Side-chain swaps in an antibody Fv designed against a bacterial aspartyl protease

The target was a bacterial aspartyl protease, with the sequence: MDVRGTVSRRDGRGKAIRVRFLVDTGAVYSVLPRRVWHALGLRPERTAEFSLADGSSIGRGVSECRFTLAGMTATSPVVLGEADEGPLLGAVTLETLGLMVNPLNRKVYPMRLTLGALPA

The starting antibody Fv, numbered sequentially along each chain, was: VH: QVQLVQSGAEVKKPGASVKVSCKASGYTFTSNPIHWVRQAPGQGLEWMGYINANNGKTKYAQNFQDRVTMTRDTSISTAYMELSRLRSDDTAVYYCARLLILGGKETGFAYWGQGTTVTVSS VL: DIVMSQSPSSLSASVGDRVTITCKSSQSLYHSKYGKDLLAWYQQKPGKSPKLLIYWASSLQSGVPDRFSGSGSGTDFTLTISSLQPEDFATYYCQQLRGPYTFGQGTKLEIK

The predicted pose of the binder on its target:
Amino acid sequence: MDVRGTVSRRDGRGKAIRVRFLVDTGAVYSVLPRRVWHALGLRPERTAEFSLADGSSIGRGVSECRFTLAGMTATSPVVLGEADEGPLLGAVTLETLGLMVNPLNRKVYPMRLTLGALPA
Amino acid sequence: QVQLVQSGAEVKKPGASVKVSCKASGYTFTSNPIHWVRQAPGQGLEWMGYINANNGKTKYAQNFQDRVTMTRDTSISTAYMELSRLRSDDTAVYYCARLLILGGKETGFAYWGQGTTVTVSS
Amino acid sequence: DIVMSQSPSSLSASVGDRVTITCKSSQSLYHSKYGKDLLAWYQQKPGKSPKLLIYWASSLQSGVPDRFSGSGSGTDFTLTISSLQPEDFATYYCQQLRGPYTFGQGTKLEIK
């Protein structure tokens, strides 16, 4: 399932870049391929280790950028992928944008948000 | 383009050691482990272990645990595999390999070195 | 360690034939968090490095012709070549990626 959107710098400099994301609600963070995050001028703000099924790990830079899709915009963490990785739209970005995936028609749509627990 | 380029063929006597190099390019070397796989003449593929290129931690296959040492030099994007106390049945082609990661999940070894022939003979 | 058994050890076939190769693992290769069976298939020609064909049991690697397909789950897996071409004569290996990596012993596919 793919969804179209744009990514841009959180400081507002430069152009927004159009991206066709693969939606992966099993992934925590969204991932941008090298060509995209280089074009945005993103730099790693930290490095994170990500576990693989075999017990090994991979290291990736993590930054932040603005995501705009389905009429919503928010700043979200993003993994700075290798050339052959991404673009992926992960759970943190979807939740930050207030979006969910409809499993029946495989579309992304706004969710209704609550500030606290609803009365029984 | 991801490339893994290995050192040249080696001829060794029993009891010696061999150290094979694997120079990586086309990606950030510290981002992915380097694995080693060997193949004896006319035989199948045998996984030997990996090294985490970032922190240097290793995991070795049990058959090699006491004879193999994997290291790396991040300044030249190069991994090494050293096999000690060589025997004639260590004659094989030794490959370095890297996984392809899609969506944070390993798929398989999409990238292989060209192989290094090690011949152990008296 | 997880044992991978391939069948047959070798086979002869003609160009245009449909060929199947099977691979059995001693333990399930299904990874519940990934939602995938961690099983790959490789092709190897003499003097060359292995080439990844199939990953996650049924996903076709980029650049691999669609006459190659993978199927199966859990412990039983199959590689199928729907119409054999001259360049498909090679040795084929399955591999598990659930634990310390192990390969099947190989299946040599020869021209009849």
């Amino acid at each position: 399932m793919d969804v179209r959107g744009t990514v841009s710098r959180r400081d507002g400099r430069g152009k927004a870049i159009r991206v066709r994301f693969l939606v992966d609600t099993g992934a925590v963070y969204s991932v941008l391929p090298r060509r995209v995050w280089h074009a945005l001028g993103l730099r790693p703000e930290r490095t994170a280790e990500f576990s693989l099924a075999d017990g090994s790990s991979i290291g990736r830079g993590v930054s932040e950028c603005r995501f705009t899709l389905a009429g919503m915009t928010a700043t979200s963490p993003v993994v700075l992928g290798e050339a052959d990785e991404g673009p992926l739209l992960g759970a943190v970005t979807l939740e930050t944008l207030g979006l969910m995936v409809n499993p029946l028609n495989r579309k992304v749509y706004p969710m209704r948000l609550t500030l606290g627990a609803l009365p029984a | 383009q991801v490339q893994l380029v290995q050192s040249g063929a080696e001829v060794k006597k029993p009891g010696a050691s061999v150290k094979v190099s694997c120079k990586a390019s086309g990606y950030t070397f510290t981002s992915n482990p380097i694995h080693w796989v060997r193949q004896a003449p006319g035989q199948g593929l045998e996984w030997m272990g990996y090294i985490n290129a970032n922190n240097g931690k290793t995991k070795y296959a049990q058959n090699f645990q006491d004879r193999v040492t994997m290291t790396r030099d991040t300044s030249i994007s190069t991994a090494y595999m050293e096999l000690s106390r060589l025997r004639s049945d260590d004659t094989a082609v030794y490959y370095c390999a890297r996984l392809l990661i899609l969506g944070g999940k390993e798929t398989g070894f999409a990238y292989w070195g060209q192989g290094t022939t090690v011949t152990v003979s008296s | 360690d997880i044992v991978m058994s391939q069948s047959p050890s070798s086979l002869s076939a003609s160009v245009g034939d449909r060929v199947t190769i099977t691979c059995k693992s001693s333990q399930s290769l299904y990874h519940s968090k990934y939602g995938k069976d961690l099983l790959a298939w490789y092709q190897q020609k003499p003097g060359k490095s292995p080439k990844l064909l199939i990953y996650w049991a049924s996903s076709l690697q980029s650049g691999v012709p669609d006459r190659f397909s993978g199927s199966g789950s859990g412990t039983d897996f199959t590689l199928t070549i729907s119409s054999l071409q001259p360049e498909d004569f090679a040795t084929y290996y399955c591999q598990q990626l659930r634990g310390p990596y192990t390969f099947g012993q190989g299946t040599k596919l020869e021209i009849k």

All structures and binding outcomes described here were predicted by computation, and none was measured.

The first mutant changed heavy proline 33 to alanine in CDR-H1 and was predicted to be harmless. The proline had only grazed target Ser56, Ser57 and Ile58, and the alanine made no lasting contact, so there was probably little to lose. The starting design remained the baseline, which was replaced only when a mutant improved on it.

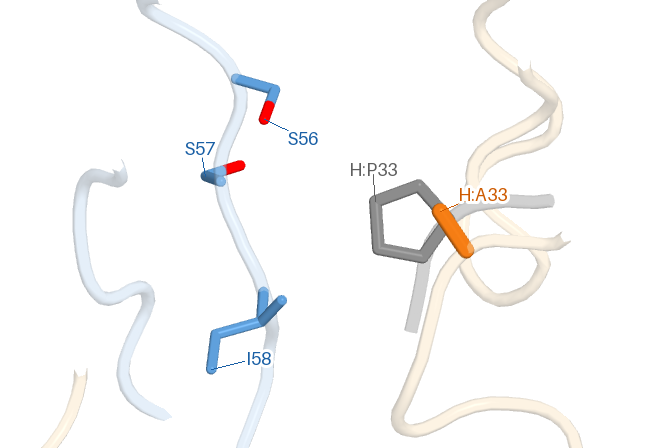
Heavy proline 33 to alanine, with the old side chain in gray, the new one in orange, and target Ser56, Ser57 and Ile58 in blue. In every panel, a dashed line is a polar contact in that particular model; the text counts only contacts that most of the models share.

Swapping heavy serine 31 to glutamate, also in CDR-H1, left predicted binding about the same. Backbone hydrogen bonds to target Gly59 and Arg60 survived, but the bond to target Glu82 gave way to a close approach of like charges, and heavy Arg98 and Tyr111 lost their bonds to target Asp84. New packing against target Ile58, Gly59 and Asp84 may have helped to compensate.

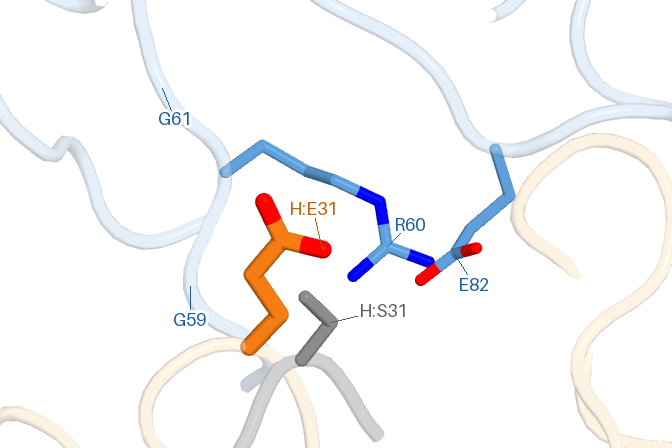
Heavy serine 31 to glutamate, beside target Gly59, Arg60, Gly61 and Glu82.

In CDR-H3, heavy glycine 103 to valine was computed to be neutral. The glycine had lain at the fringe of target Asp24 and Leu88, whereas the valine rested against target Leu22 and Leu88. This hydrophobic pairing was chemically reasonable but brought no clear benefit.

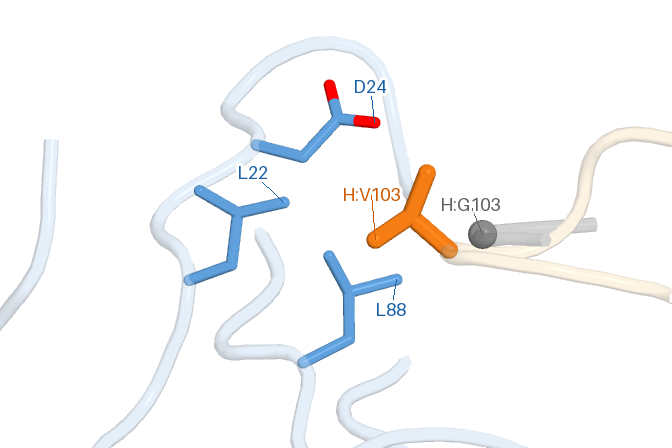
Heavy glycine 103 to valine, with target Leu22, Asp24 and Leu88.

Heavy glycine 26 to glutamine made no appreciable difference to the prediction. Both residues merely brushed target Arg34, suggesting that this end of CDR-H1 lay too far out for the added amide to find a partner.

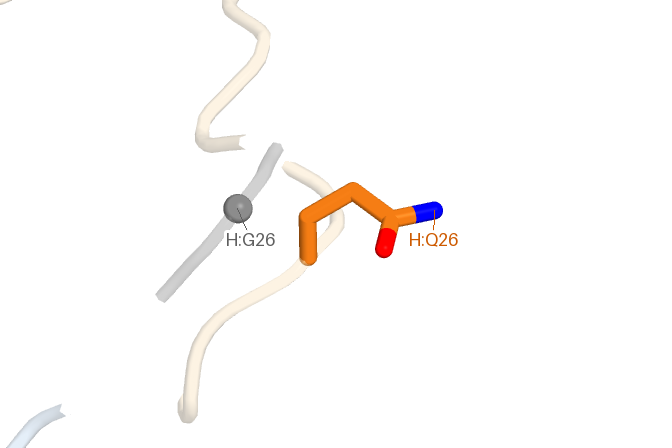
Heavy glycine 26 to glutamine, with no target residue near enough to be drawn.

The swap of heavy proline 33 to threonine was predicted to be harmless. Threonine touched target Ser57 and Ile58 only lightly. Heavy Asn52 gained a hydrogen bond to the backbone of target Ser57, while other contacts lapsed, including the bond from heavy Asn32 to target Arg60. The interface seemed to have shifted without improving.

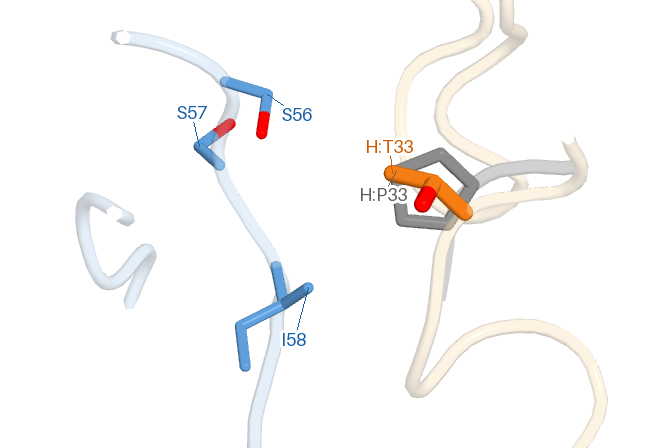
Heavy proline 33 to threonine, beside target Ser56, Ser57 and Ile58.

Changing heavy threonine 28 to arginine in CDR-H1 had little predicted effect. The threonine had hydrogen-bonded to target Glu82 through both backbone and side chain. The arginine only skimmed target Pro44 and Glu82, forming no salt bridge despite its complementary charge. The contacts did not explain why the lost bonds cost so little.

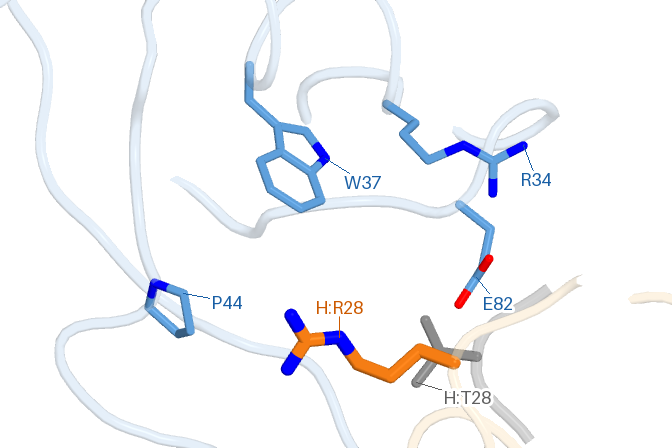
Heavy threonine 28 to arginine, with target Arg34, Trp37, Pro44 and Glu82.

Heavy glycine 26 to tryptophan was modelled as neutral. Even this large ring made only glancing contact with target Arg34, and heavy Thr28 lost its backbone hydrogen bond to target Glu82. Together with the glutamine mutant, this pointed to a peripheral position that was indifferent to size.

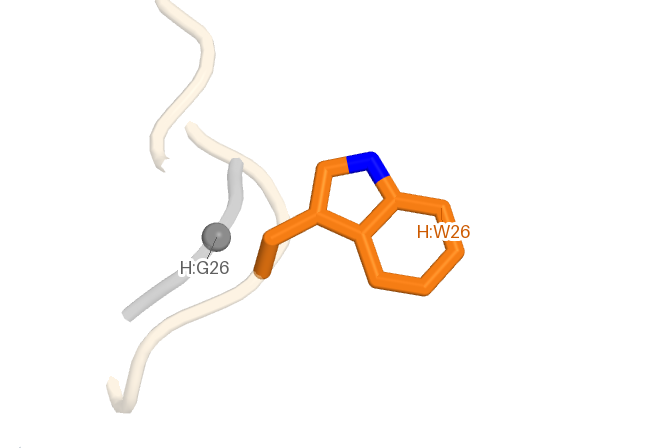
Heavy glycine 26 to tryptophan, with no target residue within drawing range.

The mutant taking heavy glycine 103 to arginine was expected to bind about as well as the baseline. Like valine, arginine lay against target Leu22 and Leu88, presumably through its aliphatic stem, and it formed no salt bridge with nearby target Asp24. The site appeared to accommodate very different side chains without rewarding them.

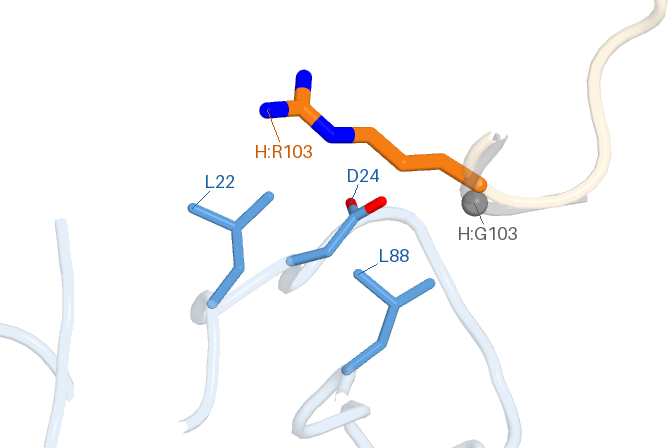
Heavy glycine 103 to arginine, beside target Leu22, Asp24 and Leu88.

At the end of CDR-H1, heavy histidine 35 to glutamate was predicted to be harmless. A faint contact with target Asp54 disappeared, and the glutamate found no stable partner, which may be why the like charges were tolerated. Additions elsewhere, such as heavy Pro33 settling against target Ile58, gave no net advantage.

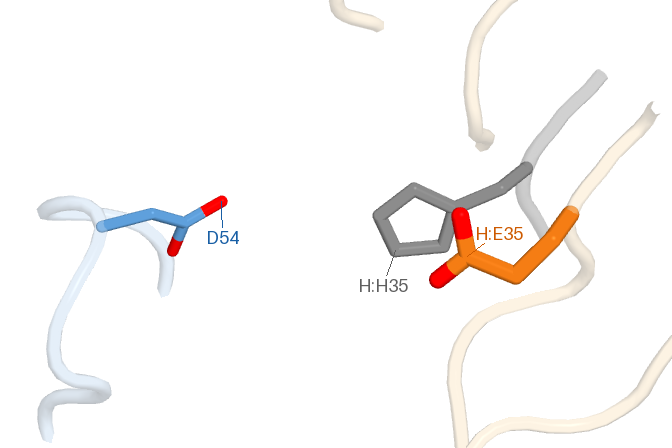
Heavy histidine 35 to glutamate, with target Asp54.

Predicted binding was essentially unchanged by heavy isoleucine 101 to histidine in CDR-H3. The ring took over the isoleucine's packing against target Leu52 and Ile58, so a somewhat polar side chain could apparently cover this hydrophobic patch. Heavy Lys105 gained a hydrogen bond to the backbone of target Gly26, while heavy Glu106 lost one to the backbone of target Asp54.

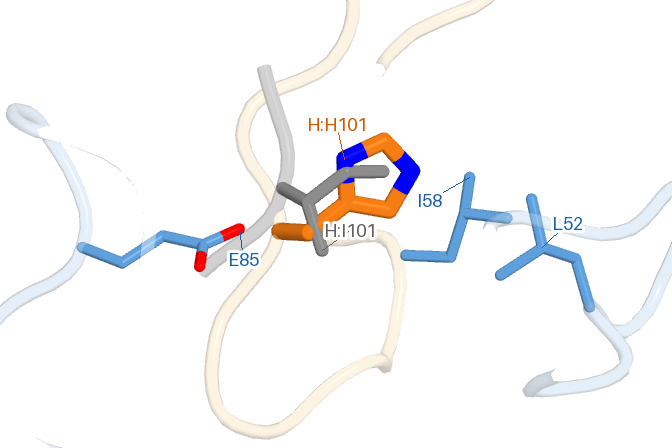
Heavy isoleucine 101 to histidine, with target Leu52, Ile58 and Glu85.

Heavy isoleucine 101 to lysine was predicted to be harmful. The complex could not be modelled reliably, leaving no new contacts to interpret. One plausible reading was that target Leu52 and Ile58 accepted isoleucine or a largely uncharged histidine, but offered nothing to repay the cost of stripping water from a charged amine.

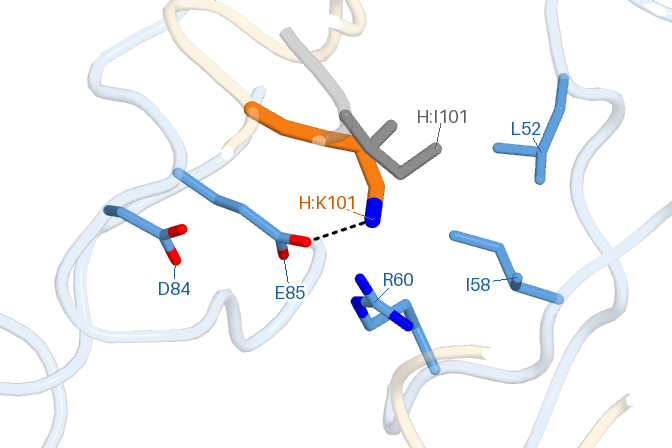
Heavy isoleucine 101 to lysine, with target Leu52, Ile58, Arg60, Asp84 and Glu85.

At the base of CDR-H3, heavy arginine 98 to lysine was computed to be harmless. The arginine's salt bridge with target Asp84 dwindled to a marginal contact, although the retained positive charge may have preserved some attraction. The starting design was still the baseline.

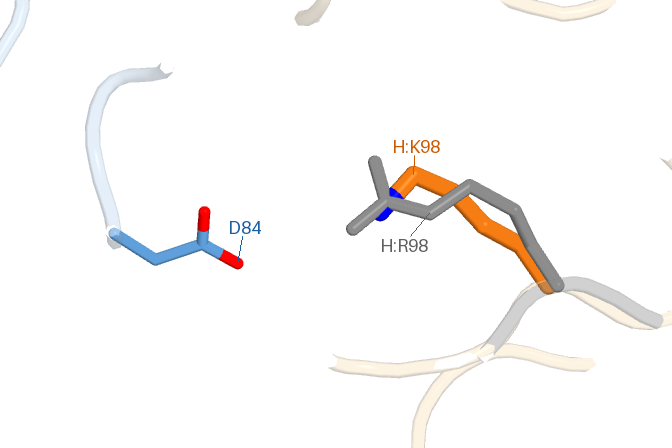
Heavy arginine 98 to lysine, beside target Asp84.

In CDR-L3, light arginine 98 to phenylalanine was predicted to be helpful, and this mutant became the baseline. The arginine had grazed target Ala53, and the phenylalanine grazed both Ala53 and Asp54, while heavy Glu106 lost its bond to the backbone of target Asp54. These contacts did not account for the gain, though a rigid, nonpolar ring may have been a better neighbour for the alanine.

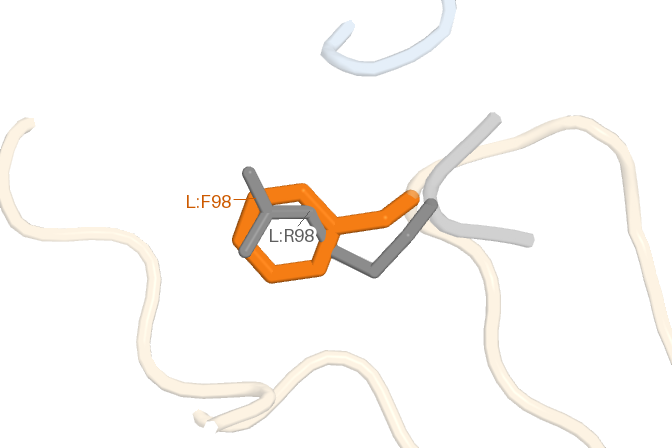
Light arginine 98 to phenylalanine, with no target residue close enough to be shown.

On this baseline, heavy histidine 35 to asparagine came out neutral in the prediction and was not kept. Like glutamate, asparagine gave up the slight contact with target Asp54. Light Tyr101 also lost its hold on that aspartate, perhaps offset by gains along CDR-H1, including a hydrogen bond from heavy Thr28 to target Arg34.

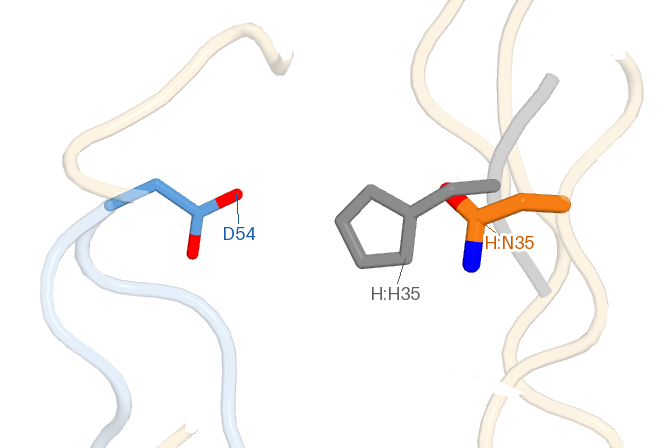
Heavy histidine 35 to asparagine, with target Asp54.

The swap of heavy proline 33 to tyrosine was computed to be helpful and joined light Phe98 in the baseline. Where proline had scarcely reached target Ser56, Ser57 and Ile58, tyrosine lay along them and hydrogen-bonded to the Ser57 backbone. Heavy Tyr50 traded packing against target Ser56 for a hydrogen bond to target Asp54, while heavy Asn32 released target Arg60 and heavy Ile101 released target Leu52. Since alanine and threonine had been neutral here, the gain probably reflected the ring's reach and its hydroxyl.

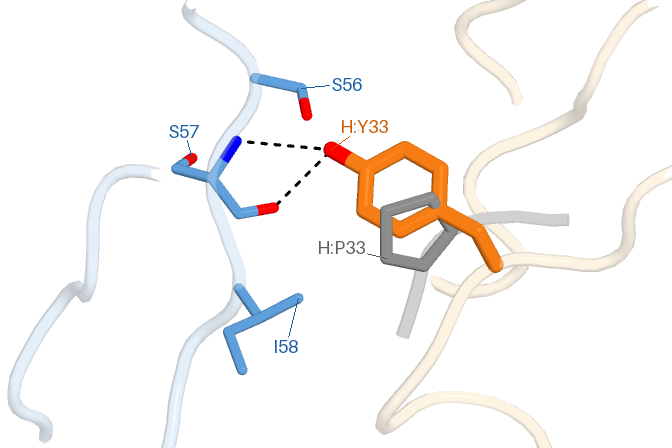
Heavy proline 33 to tyrosine, beside target Ser56, Ser57 and Ile58.

Changing heavy lysine 105 to arginine in CDR-H3 was predicted to be helpful, and the swap was retained. Both residues formed a salt bridge with target Asp24, but arginine also pressed against target Gly26 and Ala27. Its broad, flat guanidinium group probably improved the fit while preserving the charge pair, even though heavy Ile101 lost its packing against target Ile58.

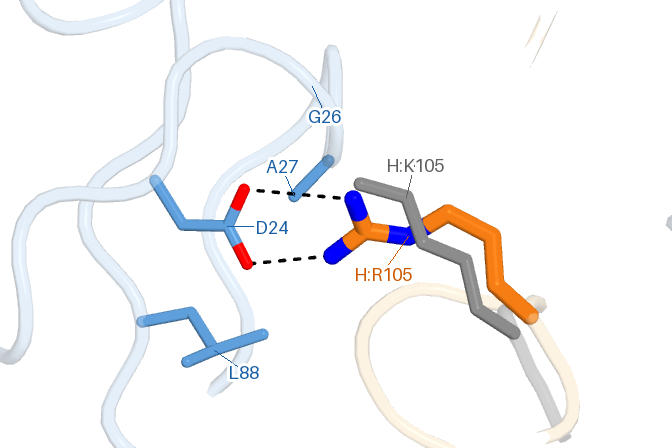
Heavy lysine 105 to arginine, with target Asp24, Gly26, Ala27 and Leu88.

The best design combined light arginine 98 to phenylalanine, heavy proline 33 to tyrosine and heavy lysine 105 to arginine. It was predicted to bind far better than the starting design, and its interface was modelled with confidence. Its sequence was: VH: QVQLVQSGAEVKKPGASVKVSCKASGYTFTSNYIHWVRQAPGQGLEWMGYINANNGKTKYAQNFQDRVTMTRDTSISTAYMELSRLRSDDTAVYYCARLLILGGRETGFAYWGQGTTVTVSS VL: DIVMSQSPSSLSASVGDRVTITCKSSQSLYHSKYGKDLLAWYQQKPGKSPKLLIYWASSLQSGVPDRFSGSGSGTDFTLTISSLQPEDFATYYCQQLFGPYTFGQGTKLEIK

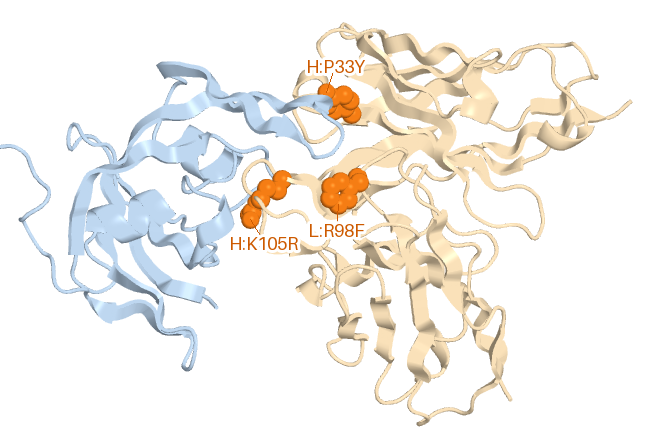
The whole final complex, with the target in pale blue, the binder in pale orange and the side chains that differ from the start as orange spheres.

Taken together, the predictions favored a binder that lined the target stretch from Leu52 to Ile58 with aromatic side chains. Heavy position 33 did best with a tyrosine, able both to cover the strand and to bond to its backbone. Light position 98 preferred phenylalanine, which in the final model joined light His31 against target Ala53. Heavy Tyr50 and light Tyr101 hydrogen-bonded to target Asp54, while heavy Glu106 rested on target Leu52 and bonded to the Ala53 backbone.

The favored design met other acidic target residues with positive charges and hydroxyl groups. Arginine was preferred at heavy 105, opposite target Asp24. Heavy Arg98, for which lysine could substitute, held target Asp84 together with heavy Tyr111, and heavy Thr28 and Ser31 bonded to target Glu82, although each tolerated a swap. The predictions argued against lysine at heavy 101, where isoleucine or histidine suited the hydrophobic surroundings, and showed no return from added bulk at heavy 26 or 103 or from the swaps at heavy 35. New contact alone was therefore not enough, and the most readily explained gains came where a larger side chain combined close packing with a hydrogen bond or salt bridge.